# Shaping a minibinder against a helical face of DndE

A binder for this site on the Pseudomonas DNA sulfur modification protein DndE faces a mixed chemical problem. Hydrophobic side chains lie among charged groups, amides and exposed backbone, so the binder must cover nonpolar surface without stranding polar groups that would otherwise bond to water.

Target sequence: MIDRVRLTAAAKNQLITIKKRTGIVHYNSICRHAMCISLSASSDLVVERLSFSEGLEIDWSVLTGGNEELYINIIKASLGKEDVSEELLKDMATAHIHRGLSYIFSRPDNELFSSALLG

Starting 66-residue minibinder: NRLAELLKKAIKSQKSIDPETAEKIAEFLEKVFGGEPVDPEEYLKDEDEANRPVFREVFDIAAALQ

In silico complex, binder last:
Amino acid sequence: MIDRVRLTAAAKNQLITIKKRTGIVHYNSICRHAMCISLSASSDLVVERLSFSEGLEIDWSVLTGGNEELYINIIKASLGKEDVSEELLKDMATAHIHRGLSYIFSRPDNELFSSALLG
Amino acid sequence: NRLAELLKKAIKSQKSIDPETAEKIAEFLEKVFGGEPVDPEEYLKDEDEANRPVFREVFDIAAALQ
Repeated sequence: MIDRVRLTAAAKNQLITIKKRTGIVHYNSICRHAMCISLSASSDLVVERLSFSEGLEIDWSVLTGGNEELYINIIKASLGKEDVSEELLKDMATAHIHRGLSYIFSRPDNELFSSALLG
Repeated sequence: NRLAELLKKAIKSQKSIDPETAEKIAEFLEKVFGGEPVDPEEYLKDEDEANRPVFREVFDIAAALQ
């Protein structure tokens, strides 16, 4: 079971910038949107070693808005596996959030607001 | 749509959701990602309170990424 997700200092800065650009109240909404964008991408996810110095931690229950099982099952479905270690689930969630934040950060402002997850 | 397929699989794997409810959500997803106008309240009004949070989240994800 995932207890929390850690963000790098760079991802934290992206998140702060996205919040400012969008006016979205909660970081967790931005992170959920980021994760879904990354999951919807056809590109293979590359899991990299990350340094979390000066970063941010978010409880999984807070990040998922209480839908912890749903997001675990989305990640498992994306891997095509039912039996996935807690460590791999956490690594995949972390990687998807980081990739999604990078994608959003790179978008022009007029493309950021089409998400119900932003509510 | 890749996310739509992932959501369908994830819902069917939910331990907290009975198969009938999972099928309702899958039908709802087919309509939303197929571009049909759907009223999520029509699917929610007869649902058990325990099912409403997951149903609402699935709708919110689908709306966000159209």

All structures and binding effects described here are predicted by computation, not measured. Mutations always refer to the binder, and each variant is compared with the working design, the best one up to that point.

## Helix 1 and its neighbors

The first variant is L6W+K15L+V58R. L6 in helix 1 packs against target L39, A77 and S78, the backbone of loop residue K15 hydrogen-bonds to target E69, and V58 in helix 4 grazes target L70. The predicted loss is large, and no reliable binding arrangement emerges. Tryptophan may overfill the leucine site, or arginine may bring charge too near nonpolar surface, but the effects cannot be separated.

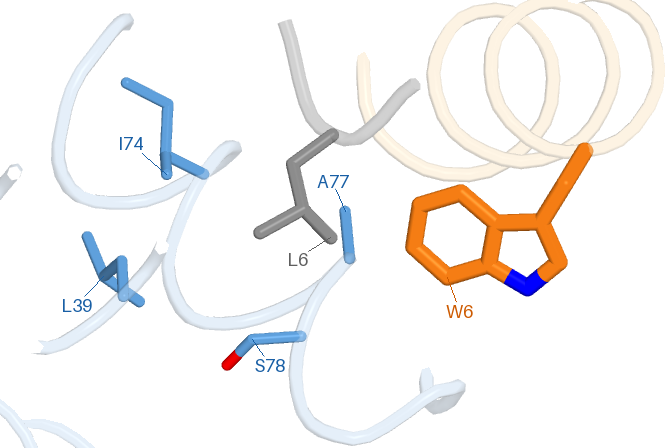
L6W overlaid on the earlier pose near target L39, I74, A77 and S78, with the old side chain gray, the new one orange and target residues blue. Throughout, dashed lines are the polar contacts of just the one model drawn; the text follows the consensus of the predictions, so the two can differ.

R2Y+A10I replaces an arginine that hydrogen-bonds to the backbone of target L39 and rests on S40, along with an alanine lying against target N73 and I74. This is a far poorer predicted binder, with no dependable pose. An alanine in direct contact suggests a close approach, which branched isoleucine could obstruct.

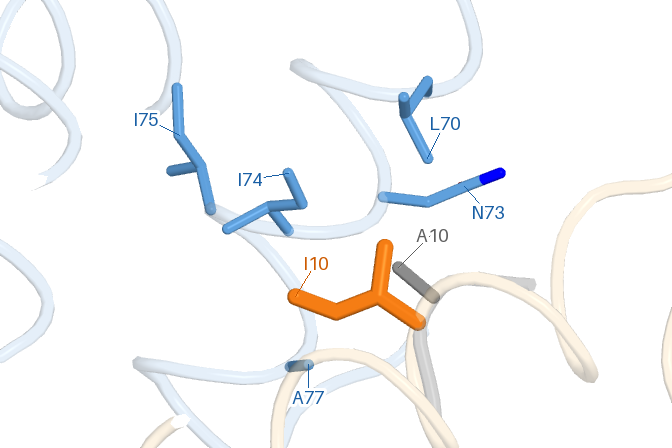
A10I overlaid on the earlier pose, near target L70, N73, I74 and A77.

In R2K+I11F+V58I, the original residues contact target L39 and S40 (R2) and target L70 (I11 and, faintly, V58). The modelled interface deteriorates. K2 bonds to the backbone of target A41 instead, F11 still meets L70, and I58 makes no lasting contact. Binder S13 and Q14 let go of target N73, while new hydrogen bonds to target E82 and S114 appear. The rearrangement has no single identifiable cause.

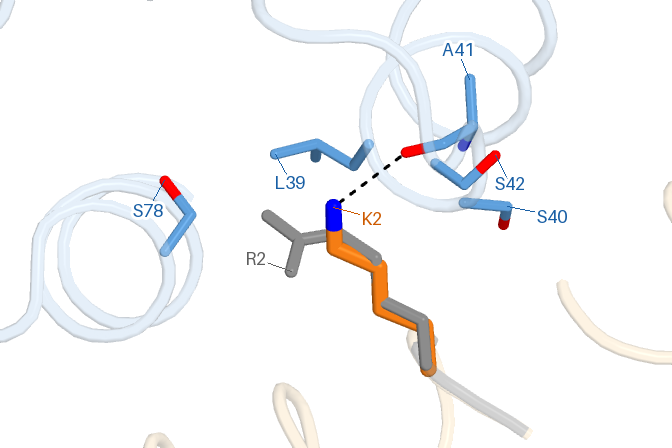
R2K beside target L39, S40 and A41.

L3I+A10F alters L3, which brushes target C36 and S40, and the alanine facing target N73 and I74. The predicted effect is strongly negative, and the binder cannot be placed with confidence. A second bulky replacement fits the idea that position 10 has little room, although L3I may contribute.

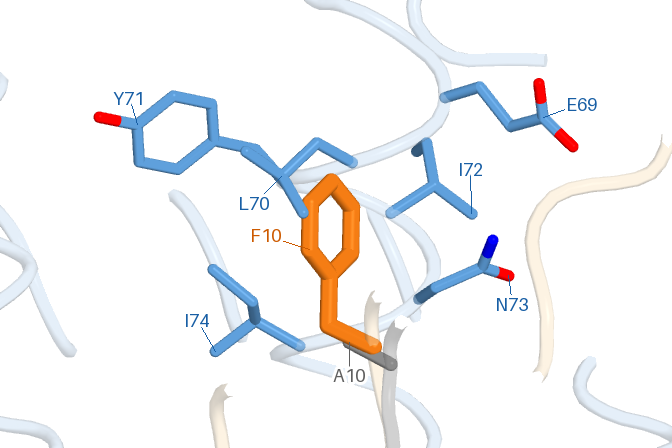
A10F overlaid on the earlier pose, near target L70, N73 and I74.

R2Q alone tests the residue contacting target L39 and S40. Predicted binding is essentially unchanged. Glutamine gives up the S40 packing but keeps the hydrogen bond to the L39 backbone, suggesting that a neutral donor can do the job of the charged one.

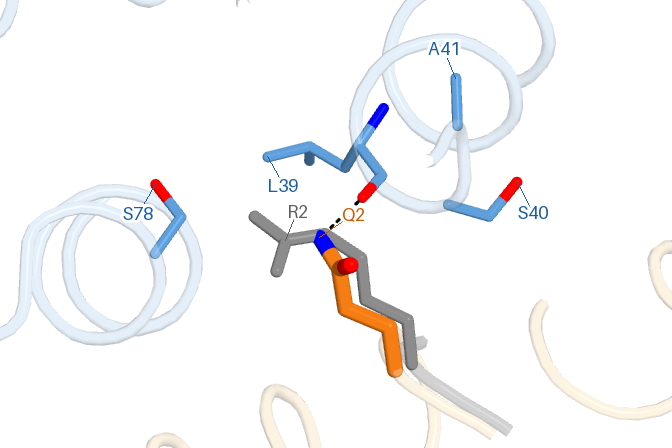
R2Q beside target L39 and S40.

## The loop after helix 1 and other contacts

Q14R+L65I changes Q14, which packs on target E69 and L70 and hydrogen-bonds to N73 and the L70 backbone, and L65, which rests on target C36. The result is a predicted loss. I65 retains its contact, but R14 touches only E69, and binder S13 leaves target N73. Uncovering L70 is a plausible cost, though the arginine is not tested alone.

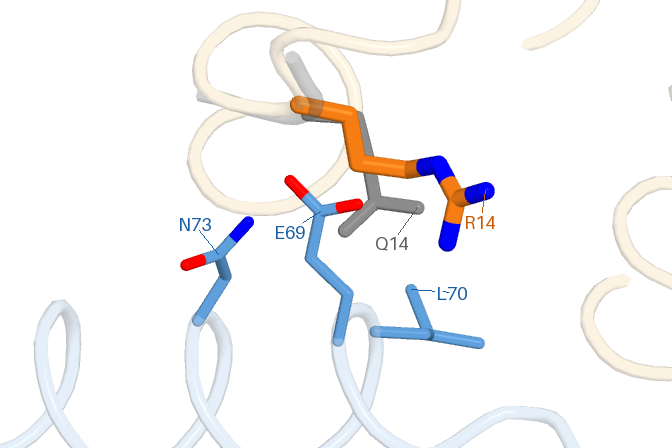
Q14R near target E69, L70 and N73.

Q14M replaces the same glutamine, with its contacts to target E69, L70 and N73. The modelled interface improves, and this variant becomes the working design. Methionine packs on E69 and L70 without either of the glutamine's hydrogen bonds. The backbone of binder A10 now bonds to target N73, while binder I11 and S13 lose their packing. A flexible nonpolar chain probably covers L70 at a lower cost in displaced water, and N73 still has a partner.

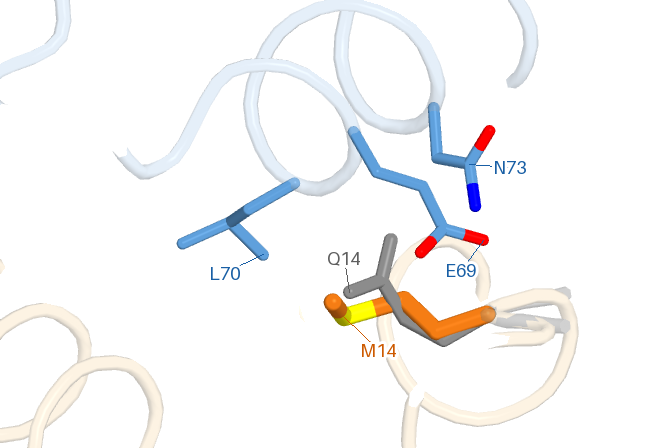
Q14M near target E69, L70 and N73.

L3A+V58G trims two residues that, in the working design, pack on target S40 and L70, respectively. The pair is predicted to diminish binding. A3 only skims S40, and G58 has no stable contact. Lost packing is a likely reason, and glycine may also loosen helix 4.

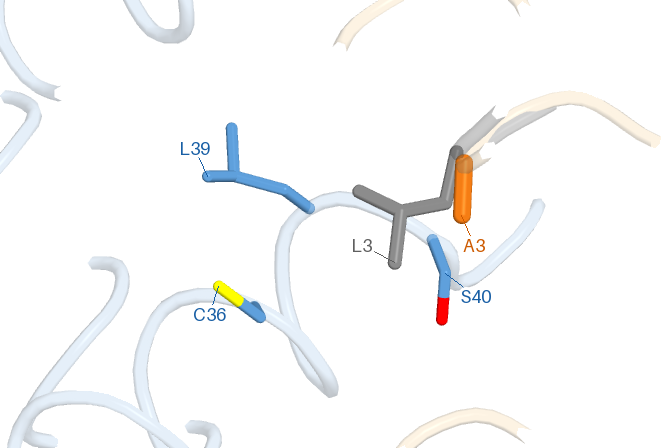
L3A near target C36, L39 and S40.

## Helix 4 and the flanking positions

D60E lengthens an acidic residue that just reaches target L117. The predicted effect is neutral. E60 makes no persistent contact, consistent with a peripheral position facing solvent.

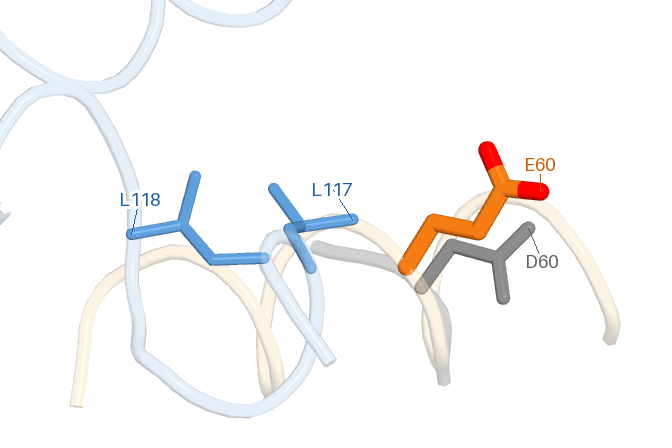
D60E near target L117 and L118.

M14G+V54Y+E57M involves M14, on target E69 and L70, and V54, lightly touching target N67. It also replaces E57, which forms a salt bridge with target R32, hydrogen-bonds to Y71 and packs on N67, L70 and Y71. The modelled interface deteriorates sharply, leaving no trustworthy pose. Methionine cannot reproduce the glutamate's salt bridge, but the missing side chain at 14 or added bulk at 54 could also be responsible.

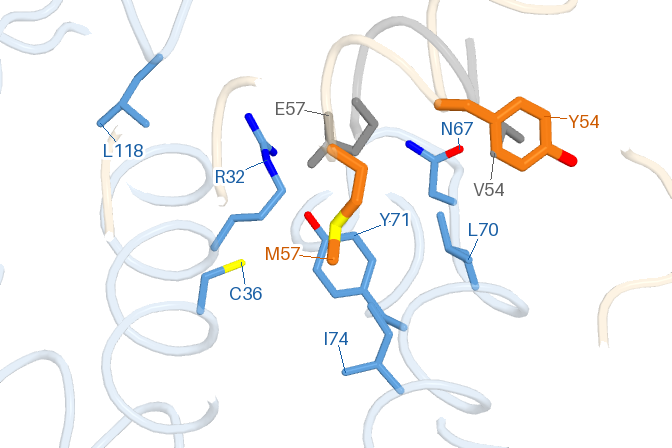
E57M and V54Y near target R32, N67, L70 and Y71.

P53M+A63M replaces a proline in marginal contact with target N67 and an alanine with no regular target partner. This is a better predicted binder and becomes the working design. M53 packs on target G66 and makes a backbone hydrogen bond to N67, whereas M63 only grazes target S114. The contacts point toward position 53, where removing proline frees a backbone NH and methionine can reach over the target loop, but the mutations are made together.

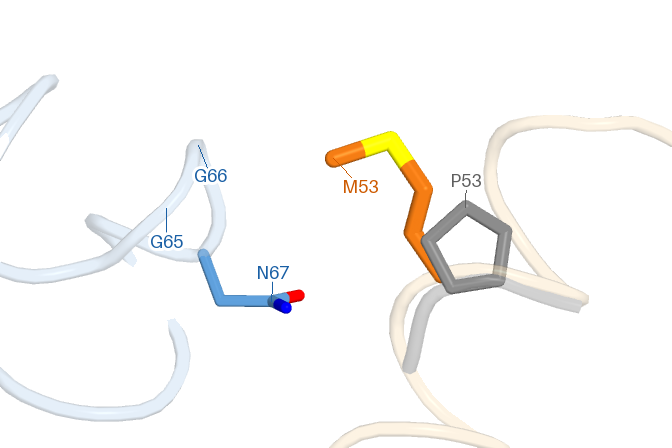
P53M beside target G65, G66 and N67.

## Helix 1 and the sites around target L70

L6Q+A10V changes the leucine on target L39, A77 and S78 and the alanine on target N73 and I74. A large predicted loss follows. The binder shifts: Q6 packs on A77 and bonds to its backbone, while V10 keeps its packing but lacks the backbone bond to N73. Binder R2 and K9 also lose their contacts. Even valine may be too wide here, although a polar residue at 6 could equally unseat the helix.

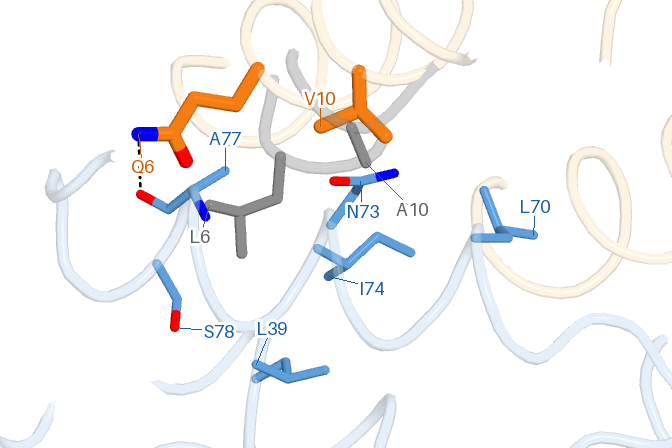
A10V and L6Q near target L39, N73, I74, A77 and S78.

R2K+S16Y replaces the arginine at target L39 and S40 and a serine whose side chain and backbone both hydrogen-bond to target E69. The predicted effect is negative. K2 packs on S40 and again bonds to the A41 backbone, while Y16 merely packs on E69. A short hydroxyl probably suits this carboxylate better than a ring does, though both lysine variants also give up the L39 bond.

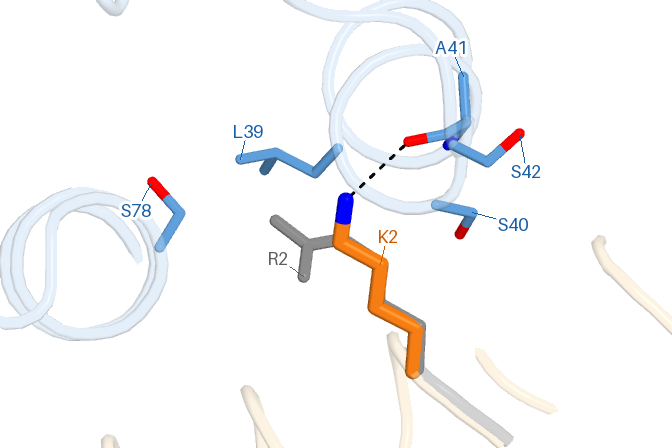
R2K near target L39, S40, A41 and S42.

V54A+V58D changes two valines that lightly touch target N67 and L70, respectively. The variant is predicted to diminish binding greatly. The pose moves, A54 grazes target G65, and D58 finds no consistent partner. Binder F33 reaches target C36, but M53 loses its contacts and A10 its hydrogen bond. The valines may support the binder's shape more than their faint contacts imply, and burying an aspartate would be costly.

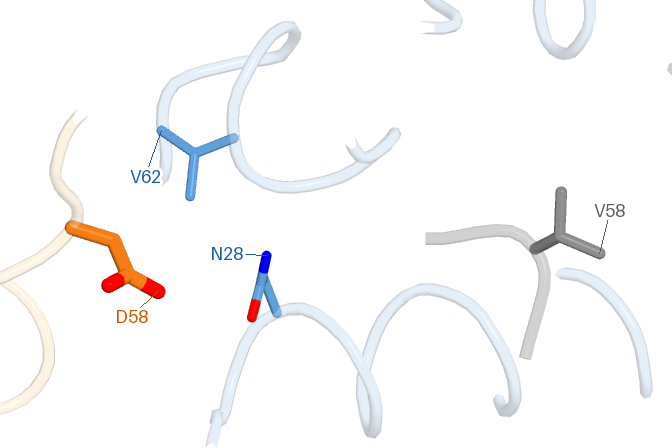
V58D near target N28 and V62, with the old binder overlaid on the new pose.

## The edges of the interface

A64M enlarges a residue that packs on target L117. Predicted binding stays about level. M64 packs on target H33 instead, apparently trading one contact for another of similar value.

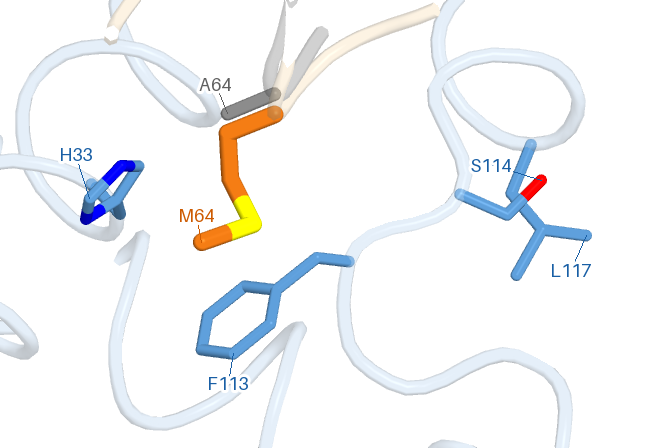
A64M near target H33, S114 and L117.

K9Q+P40L+M63A changes K9, which rests on target A77, P40 in helix 3, which has no sustained target contact, and M63, which grazes target S114. The result is a predicted gain, and all three mutations are retained. Q9 still packs on A77, L40 remains away from the target, and A63 brushes S114 and A116. Binder I61 loses its packing on target Y71. These contacts do not explain the gain, although the return to alanine shows that M63 is dispensable in this combination.

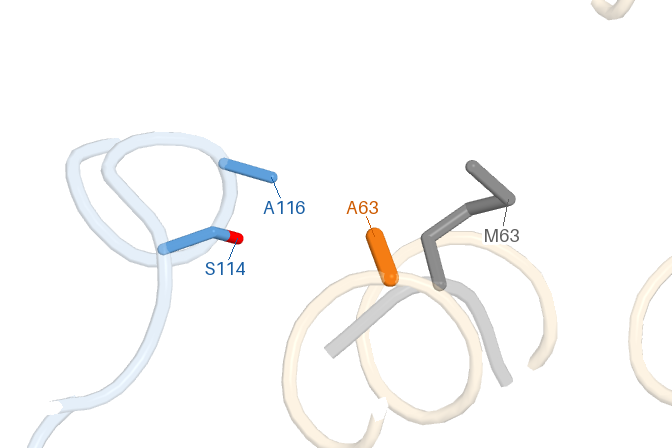
M63A near target S114 and A116.

## The resulting interface

This last variant is the best overall. It differs from the start by K9Q+Q14M+P40L+P53M and is a far better predicted binder, with a confidently modelled interface.

Final sequence: NRLAELLKQAIKSMKSIDPETAEKIAEFLEKVFGGEPVDLEEYLKDEDEANRMVFREVFDIAAALQ

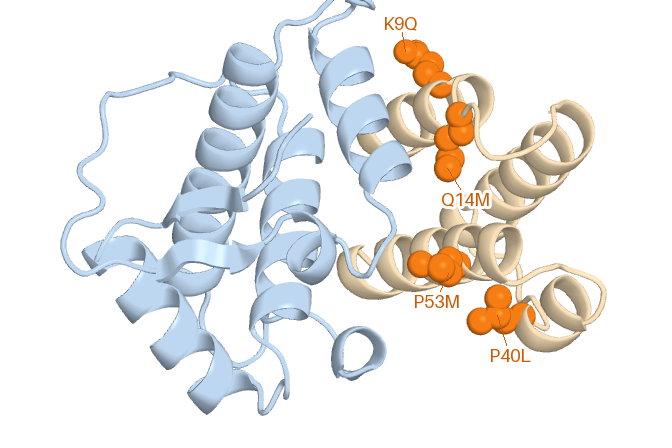
The final complex, with the target pale blue, the binder pale orange and side chains that differ from the start as orange spheres.

The predictions favor close nonpolar packing along target I74, A77 and S78, supplied by binder L6, L7 and a small A10. Methionine at 14 covers target L70 and is the only gain traced to a single mutation. Methionine at 53 lies over target G66, while I61, A64 and L65 meet target C36, H33 and I37, respectively.

Around this packing, the favored design keeps well-placed polar partners: arginine or glutamine at 2 for the target L39 backbone, serine at 16 for target E69, and glutamate at 57 for target R32 and Y71. Positions 60 and 64 tolerate the larger residues tried, without predicted benefit.

The changes to avoid are enlarging A10, making L6 aromatic or polar, removing the polar groups of S16 or E57 from their partners, and replacing V58, especially with a charged residue. Each caution rests on variants with several mutations, so it is an inference about what this surface prefers.